Client: The target is a DJ-1/PfpI family protein from Gammaproteobacteria: MKTILIIAPEGGMLLEATGIADIFTRANQLRPADAPEPHYQVTLATTQPHHVIHGASGFKLLAEHRLCDLAPHTPFDTIMVTGRGLTEEEGDQVAQWLSQAAPYARRVVSVCGGALLLTQAG

The starting nanobody, numbered sequentially, is: QVQLQESGGGLVQAGGSLRLSCAASGHTDGIRIMGWFRQAPGKEREFVGAISIRSGSTSYADSVKDRFTISRDNAKNTVYLEMNNLKPEDTAVYYCAAVKVIREGGYIEGFDIYWGQGTQVTVSS

Predicted complex (target, then binder):
């Protein structure tokens, strides 16, 4: 099983986080139970000192984690940062956490373009 | 793209001091954090300490907190690790790391992480 951490900003576009989570969810649904590949476990972290992420749309997400509570040596396979909406202070907070966490992850991925692709299609 | 070059490693007697440097070159705008990791033989790479490029705030692993000091020279894009009262357990390859923000359209949308090649520090008893 591979663990996926999604870090999402306050005040941002929620589709980046939820779209990524849905992609991994669909991948789990398509894999046979006896496949050699591990299932994914997706979890969501907020940059805020509370568990509620307020979207720019007015909708809210409940994050399982606050970034301030995550030990940097927690072994995530993939750390994904959904970037649109990060303040400079959030950027510093995430950079500080990543400066300690990155060696324990197989990959760190910056997510962009999801909301832009949907806008262009509409 | 960012290149990190460590220097200053070497052999030192227990109780001695050593200063490491890490110079960043290339597209260094947007680097927010620079720091140090170390890896002893047969062990996992571990965090040593880091400094915020914007604020100068530092953080350290508990094992080095009273003995190591990180400083910066932003004009030279260089950070330093001053290591005092060195112990044989400090023997490791020391790696510099940098965390850079990625911007698109005026927004922070992600992060890149860069590593140096490492410099050997050996503390003899």
């Amino acid at each position: 099983m591979k663990t996926i951490l999604i870090i999402a900003p306050e005040g941002g576009m929620l589709l980046e986080a939820t779209g990524i989570a849905d992609i991994f969810t669909r991948a789990n649904q398509l894999r046979p139970a006896d496949a050699p590949e591990p299932h994914y476990q997706v979890t969501l972290a907020t940059t805020q000192p509370h568990h509620v992420i307020h979207g720019a749309s007015g909708f809210k997400l409940l994050a399982e984690h606050r970034l301030c509570d995550l030990a940097p040596h927690t072994p995530f396979d993939t750390i994904m940062v959904t970037g649109r909406g990060l303040t400079e202070e959030e950027g510093d907070q995430v950079a500080q956490w990543l400066s300690q966490a990155a060696p324990y992850a197989r990959r760190v991925v910056s997510v962009c373009g999801g909301a832009l692709l949907l806008t262009q299609a509409g | 793209q960012v290149q990190l070059q460590e220097s200053g490693g070497g052999l030192v007697q227990a109780g001695g001091s050593l200063r490491l440097s890490c110079a960043a070159s290339g597209h260094t705008d947007g680097i927010r954090i620079m720091g140090w990791f170390r890896q002893a033989p047969g062990k996992e790479r571990e965090f040593v300490g880091a400094i915020s490029i914007r604020s100068g705030s530092t953080s350290y692993a508990d094992s080095v907190k009273d003995r190591f000091t990180i400083s910066r020279d932003n004009a030279k894009n260089t950070v330093y690790l001053e290591m005092n009262n060195l112990k044989p357990e400090d023997t490791a390859v020391y790696y510099c790391a940098a965390v850079k923000v990625i911007r698109e359209g005026g927004y922070i949308e992600g992060f890149d992480i860069y590593w140096g090649q490492g410099t050997q520090v050996t503390v003899s008893s």

Consultant: Every structure here, and every gain, loss or tie, is computed rather than measured.

Client: In the binder's CDR2, Ala50 grazes the target's Ser99 and Ser55 has no steady contact. True or false: alanine 50 to threonine with serine 55 to lysine weakens binding.

Consultant: False, predicted binding strengthens, making this variant the incumbent. Thr50 hydrogen-bonds to the target's Gln96, replacing binder Ser59 there, and Lys55 forms a salt bridge with Glu89. Either could help.

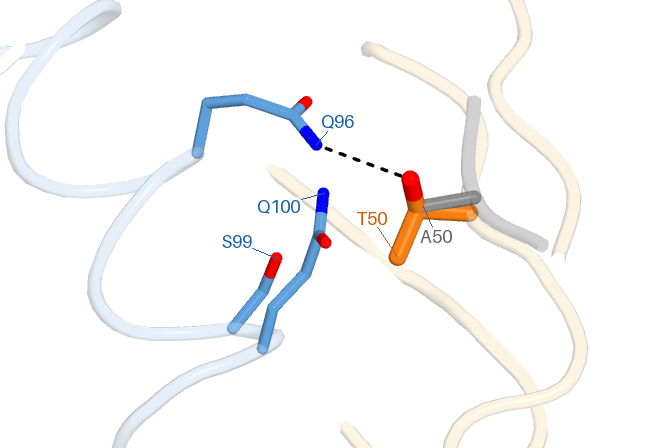
Alanine 50 to threonine near Gln96, Ser99 and Gln100, with the old side chain gray, the new orange and the target blue. Only one of the repeated predictions is pictured each time, with dashes for its possible hydrogen bonds; some don't hold up in repeat predictions, and the text doesn't count them.

Client: In CDR3, Glu109 pairs with the target's Arg84, while Phe111 nestles among Val81, Leu86, Gly91, Val94, Ala95 and Leu98. How would binding shift with glutamate 109 to aspartate and phenylalanine 111 to tyrosine?

Consultant: It is predicted to weaken. Both hydrogen-bond to target backbone, but the shorter Asp109 loses the salt bridge, and Tyr111's hydroxyl may suit that greasy pocket poorly.

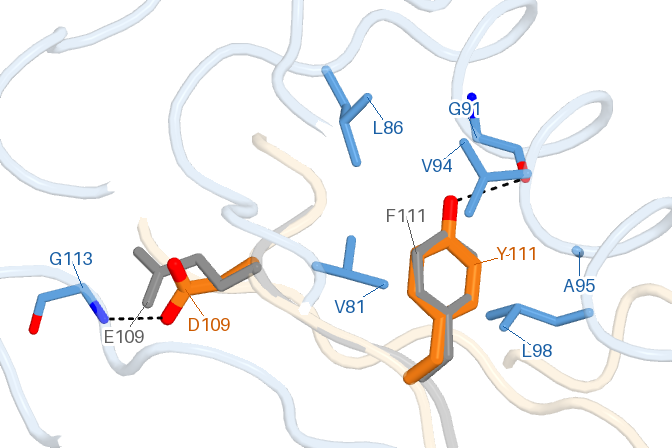
Phenylalanine 111 to tyrosine and glutamate 109 to aspartate, near Gly91, Leu98 and Gly113.

Client: CDR1's Ile33 rests on the target's Ala95, Gln96 and Ser99, and CDR3's Tyr107 on Arg84. How do isoleucine 33 to leucine and tyrosine 107 to proline affect the bound state?

Consultant: The modelled complex is destabilised. Leu33 misses Ser99 and Pro107 trades Arg84 for Gly85, suggesting poorer packing.

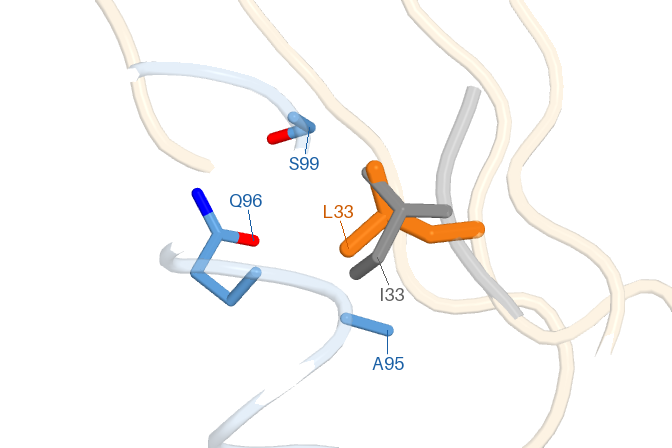
Isoleucine 33 to leucine beside Ala95, Gln96 and Ser99.

Client: CDR2's Arg54 pairs with the target's Glu88 and Asp92; CDR3's Ile113 touches Val108. What is your estimate for arginine 54 to glutamate plus isoleucine 113 to threonine?

Consultant: Binding weakens sharply, by this estimate. Glu54 loses both salt bridges and is probably repelled by the acidic patch, while Thr113 shifts to Ala102.

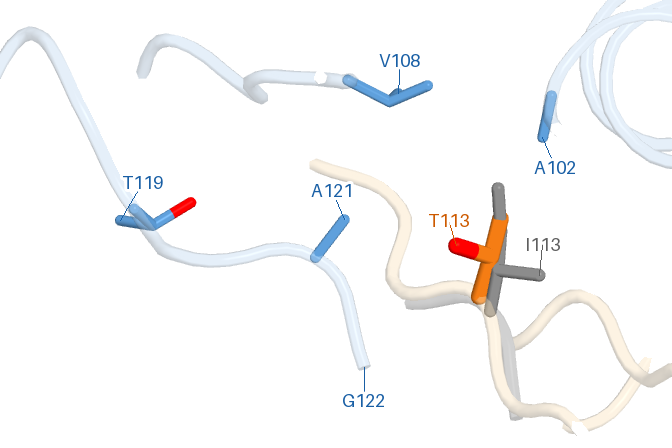
Isoleucine 113 to threonine near Ala102 and Val108.

Client: Should isoleucine 33 to tyrosine, at the binder's contact with Ala95, Gln96 and Ser99, bind worse than the incumbent?

Consultant: No, it is predicted to bind better and takes over. Tyr33 keeps those contacts and hydrogen-bonds to the target's Asp92, probably benefiting from its reach and hydroxyl. Binder Thr50 switches its hydrogen bond to Ser99, and Lys55 leaves Glu89.

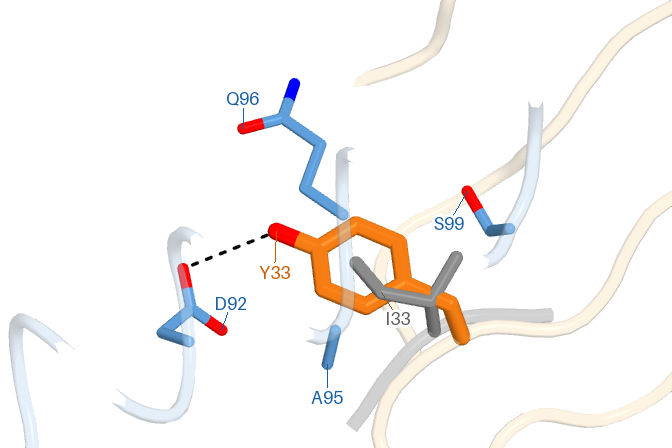
Isoleucine 33 to tyrosine beside Asp92, Ala95, Gln96 and Ser99.

Client: CDR3's Arg103 pairs with the target's Glu88, and Phe111 fills its pocket. Do arginine 103 to lysine and phenylalanine 111 to methionine tighten the hold?

Consultant: Seemingly not; the predicted grip is similar, so the incumbent stays. Lys103 keeps the salt bridge. Met111 loses Val81 and Leu86, but may be hydrophobic enough to get by here.

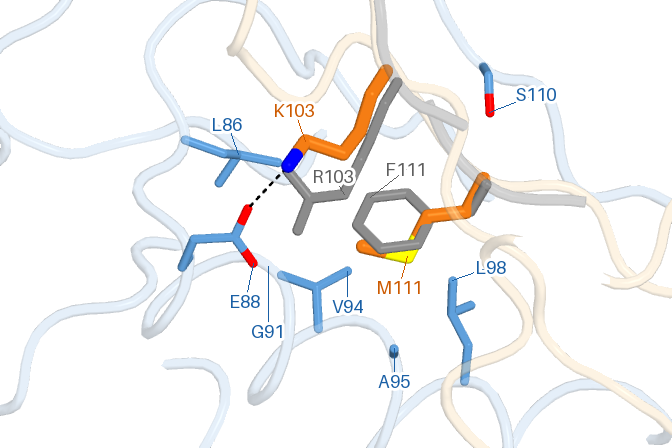
Phenylalanine 111 to methionine and arginine 103 to lysine, near Leu86, Glu88 and Leu98.

Client: In CDR3, Ile108 lies against the target's Leu86 and Glu88, and Gly110 brushes Ser110. True or false: isoleucine 108 to glycine with glycine 110 to aspartate weakens binding.

Consultant: True, as modelled. Asp110 meets the target's Ser110, but Gly108 gives up its packing and binder Arg103 loses its salt bridge. The missing hydrophobic side chain plausibly matters.

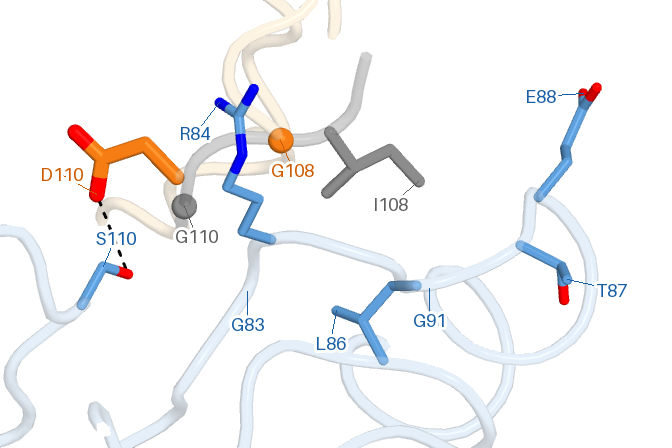
Isoleucine 108 to glycine and glycine 110 to aspartate, near Leu86, Glu88 and Ser110.

Client: The binder's Lys55 now pairs with Asp92, and Arg103 with Glu88. How would binding respond to lysine 55 to aspartate and arginine 103 to glutamate?

Consultant: Predicted binding hardly shifts, and the incumbent stays. Both salt bridges vanish, and Glu103 sits near the target's like-charged Glu88. New contacts from binder Tyr107 and Ile108 may compensate.

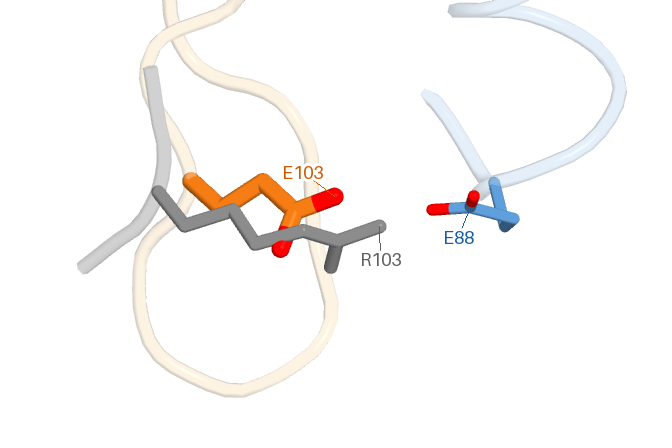
Arginine 103 to glutamate beside Glu88.

Client: The binder's Tyr33 bonds to Asp92, and Phe111 occupies the hydrophobic pocket. What do tyrosine 33 to aspartate and phenylalanine 111 to asparagine do to the bound state?

Consultant: It is greatly destabilised in the prediction, with no reliable pose. Presumably small polar residues cannot replace the rings' packing, though their shares are unknown.

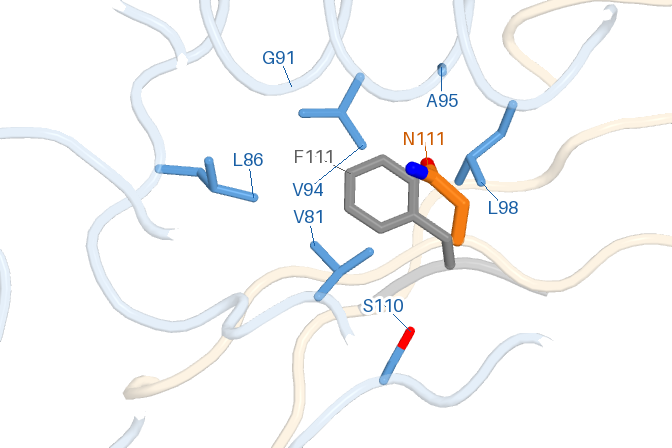
Phenylalanine 111 to asparagine, overlaid on the earlier design's pose near Val81, Leu86 and Leu98.

Client: CDR3's Val99 touches the target's Ala95, Leu98 and Ser99, and Ile113 touches Ala102. Do valine 99 to isoleucine and isoleucine 113 to proline strengthen, weaken or preserve binding?

Consultant: They strengthen it, by this estimate, giving a new incumbent. Ile99 keeps the same partners and Pro113 meets Val108. In the binder's framework, Arg45 gains a hydrogen bond to Pro103's backbone and Trp115 reaches Ala102. Fuller packing or a stiffer loop could be responsible.

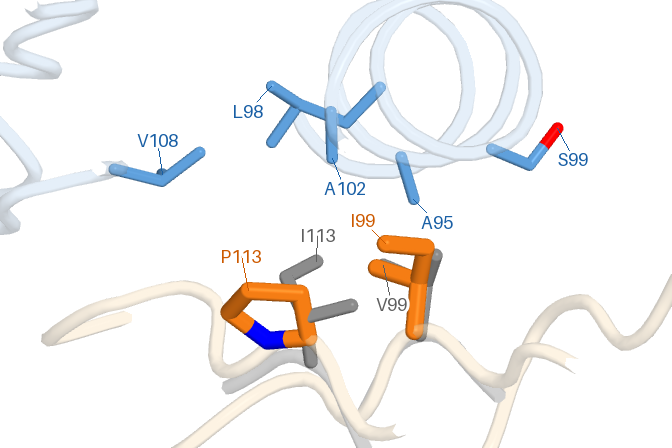
Valine 99 to isoleucine and isoleucine 113 to proline, near Leu98, Ala102 and Val108.

Client: The binder's Ile99 covers Ala95, Leu98 and Ser99, and Ile108 touches Leu86. Should isoleucine 99 to glutamine with isoleucine 108 to methionine bind worse?

Consultant: Yes, worse is expected. Met108 adds the target's Glu88 and Gly91, but several framework contacts go. Gln99 keeps its neighbours, yet may be too polar for them.

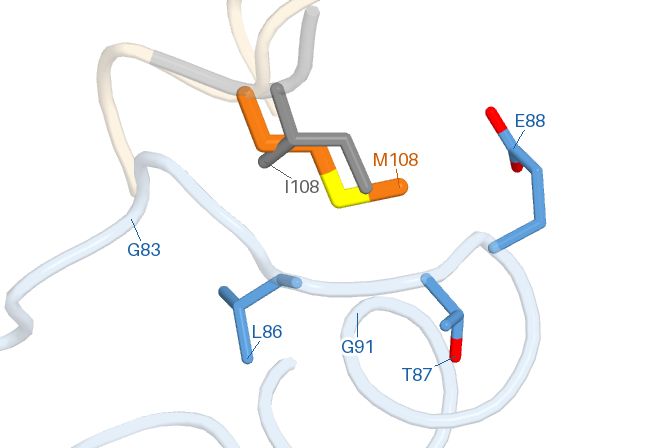
Isoleucine 108 to methionine near Leu86, Glu88 and Gly91.

Client: The binder's Arg54 now lacks a steady partner, and Pro113 sits on Val108. Does the variant with arginine 54 to tyrosine and proline 113 to leucine hold tighter?

Consultant: Seemingly not; its predicted grip loosens. Tyr54 finds no partner, Leu113 moves to the target's Ala102, and framework contacts are lost. Proline may seat the binder better.

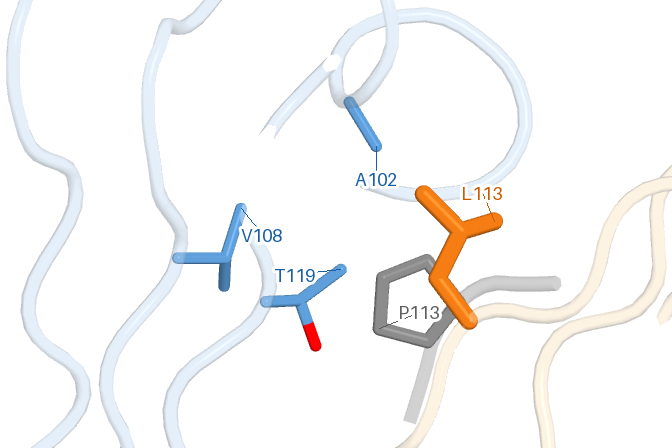
Proline 113 to leucine near Ala102, Val108 and Thr119.

Client: The binder's Thr50 bonds to Ser99, and Arg103 to Glu88. True or false: threonine 50 to aspartate with arginine 103 to glycine weakens binding.

Consultant: True, in the prediction. Asp50 keeps its hydrogen bond, while Gly103 loses contact. Losing that salt bridge was tolerated earlier, so the charge at 50 or a floppier loop may be the cost.

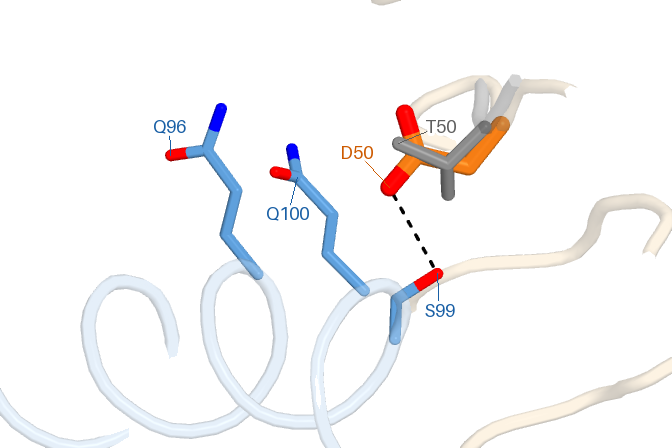
Threonine 50 to aspartate near Gln96, Ser99 and Gln100.

Client: The binder's Ile99 lies against Ala95, Leu98 and Ser99, and Gly110 skims the target's Ser110. How would isoleucine 99 to tryptophan and glycine 110 to lysine shift binding?

Consultant: It is predicted to weaken severely, and no trustworthy pose emerges. Either larger side chain might crowd the interface.

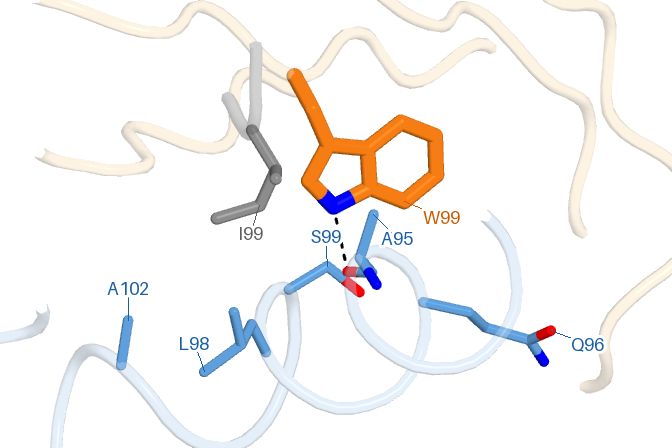
Isoleucine 99 to tryptophan near Ala95, Leu98 and Ser99.

Client: The binder's Tyr33 spans Asp92 to Ser99, and Pro113 touches Val108. How would you characterise tyrosine 33 to leucine with proline 113 to tryptophan?

Consultant: The computed complex is strongly destabilised. Leu33 loses the target's Asp92 and Ser99. Trp113 reaches Leu98, Ser99, Ala102 and Thr119, but its bulk may displace the framework, as Phe47 leaves the target's Tyr104.

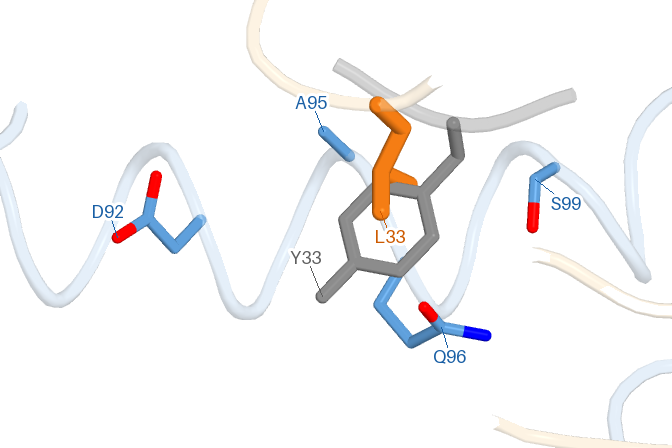
Tyrosine 33 to leucine beside Asp92, Ala95, Gln96 and Ser99.

Client: With the binder's Thr50 bonded to Ser99 and Phe111 in its pocket, what is your estimate for threonine 50 to glycine and phenylalanine 111 to methionine?

Consultant: Much weaker binding, by this estimate. Gly50 loses contact, Met111 misses Leu86, and binder Tyr33 leaves Asp92. Methionine was tolerated before, which points toward Thr50's loss, although the background differs.

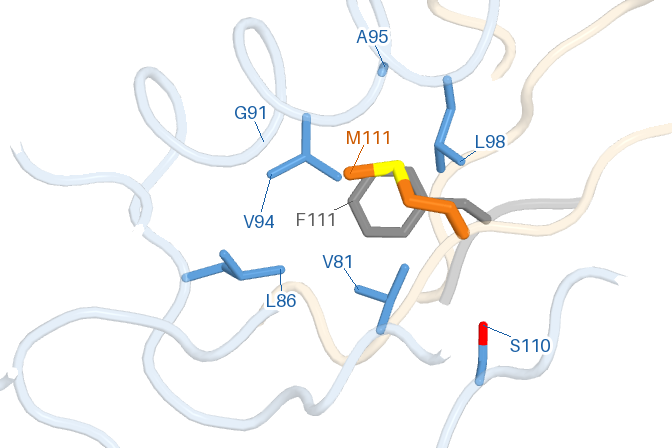
Phenylalanine 111 to methionine among Val81, Leu86, Val94 and Leu98.

Client: The binder's Tyr107 only brushes Arg84, while Phe111 is enclosed by the pocket. Should tyrosine 107 to valine with phenylalanine 111 to tyrosine bind worse?

Consultant: Yes, that is the prediction. Val107 loses contact, and Tyr111 again bonds to the target's Gly91 backbone. Both Tyr111 variants fall behind, suggesting that bond does not repay burying a hydroxyl, though neither isolates it.

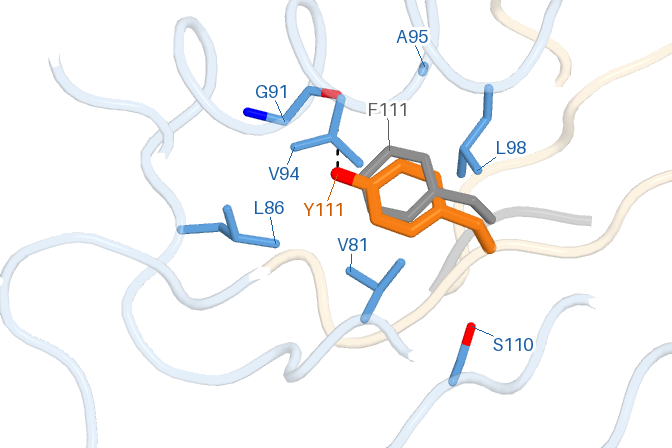
Phenylalanine 111 to tyrosine among Leu86, Gly91, Val94 and Leu98.

Client: CDR1's Arg32 pairs with the target's Glu88, and Lys55 with Asp92. Do arginine 32 to tyrosine and lysine 55 to leucine tighten the hold?

Consultant: Seemingly not; the modelled grip stays similar, and the incumbent remains. Leu55 has no steady partner, but Tyr32 hydrogen-bonds to Glu88 and rests on Asp92 and Ala95, perhaps offsetting the lost salt bridges.

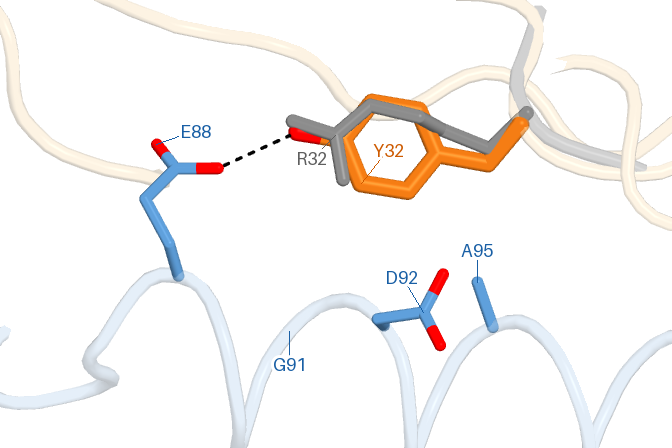
Arginine 32 to tyrosine near Glu88, Asp92 and Ala95.

Client: Which design is best overall?

Consultant: The one carrying Tyr33, Thr50, Lys55, Ile99 and Pro113, predicted to bind far better than the start, with a confidently modelled interface: QVQLQESGGGLVQAGGSLRLSCAASGHTDGIRYMGWFRQAPGKEREFVGTISIRKGSTSYADSVKDRFTISRDNAKNTVYLEMNNLKPEDTAVYYCAAIKVIREGGYIEGFDPYWGQGTQVTVSS

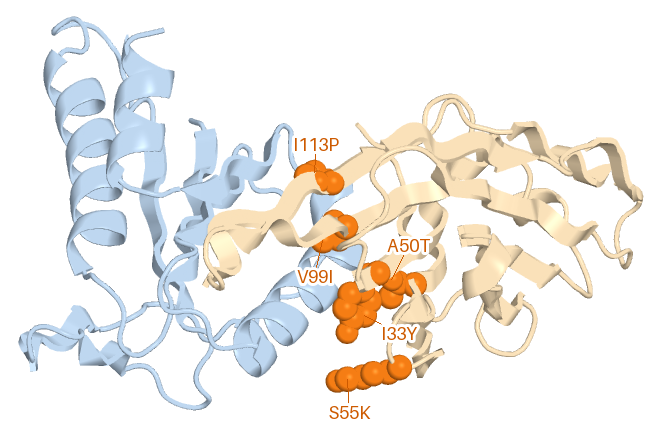
The final complex, with the target pale blue, the binder pale orange and substituted side chains as orange spheres.

Client: What does this target want from a binder?

Consultant: The predictions favor close packing around its helix from Gly91 to Ser99. On the binder, that means phenylalanine at 111 in the hydrophobic pocket, tyrosine at 33 reaching Asp92, threonine at 50 bonding to Ser99, and isoleucines at 99 and 108. Proline at 113 accompanies good framework contact with the target's Ala102, Pro103 and Tyr104. Binder Glu109 suits the target's Arg84, while the positive charges at 32, 55 and 103 appear replaceable.

The predictions discourage polar residues at 99 or 111, tryptophan at 99 or 113, leucine or aspartate at 33, glycine at 50 or 108, charges at 110, and glutamate at 54. Only Tyr33's benefit is isolated; the rest is inferred from paired substitutions.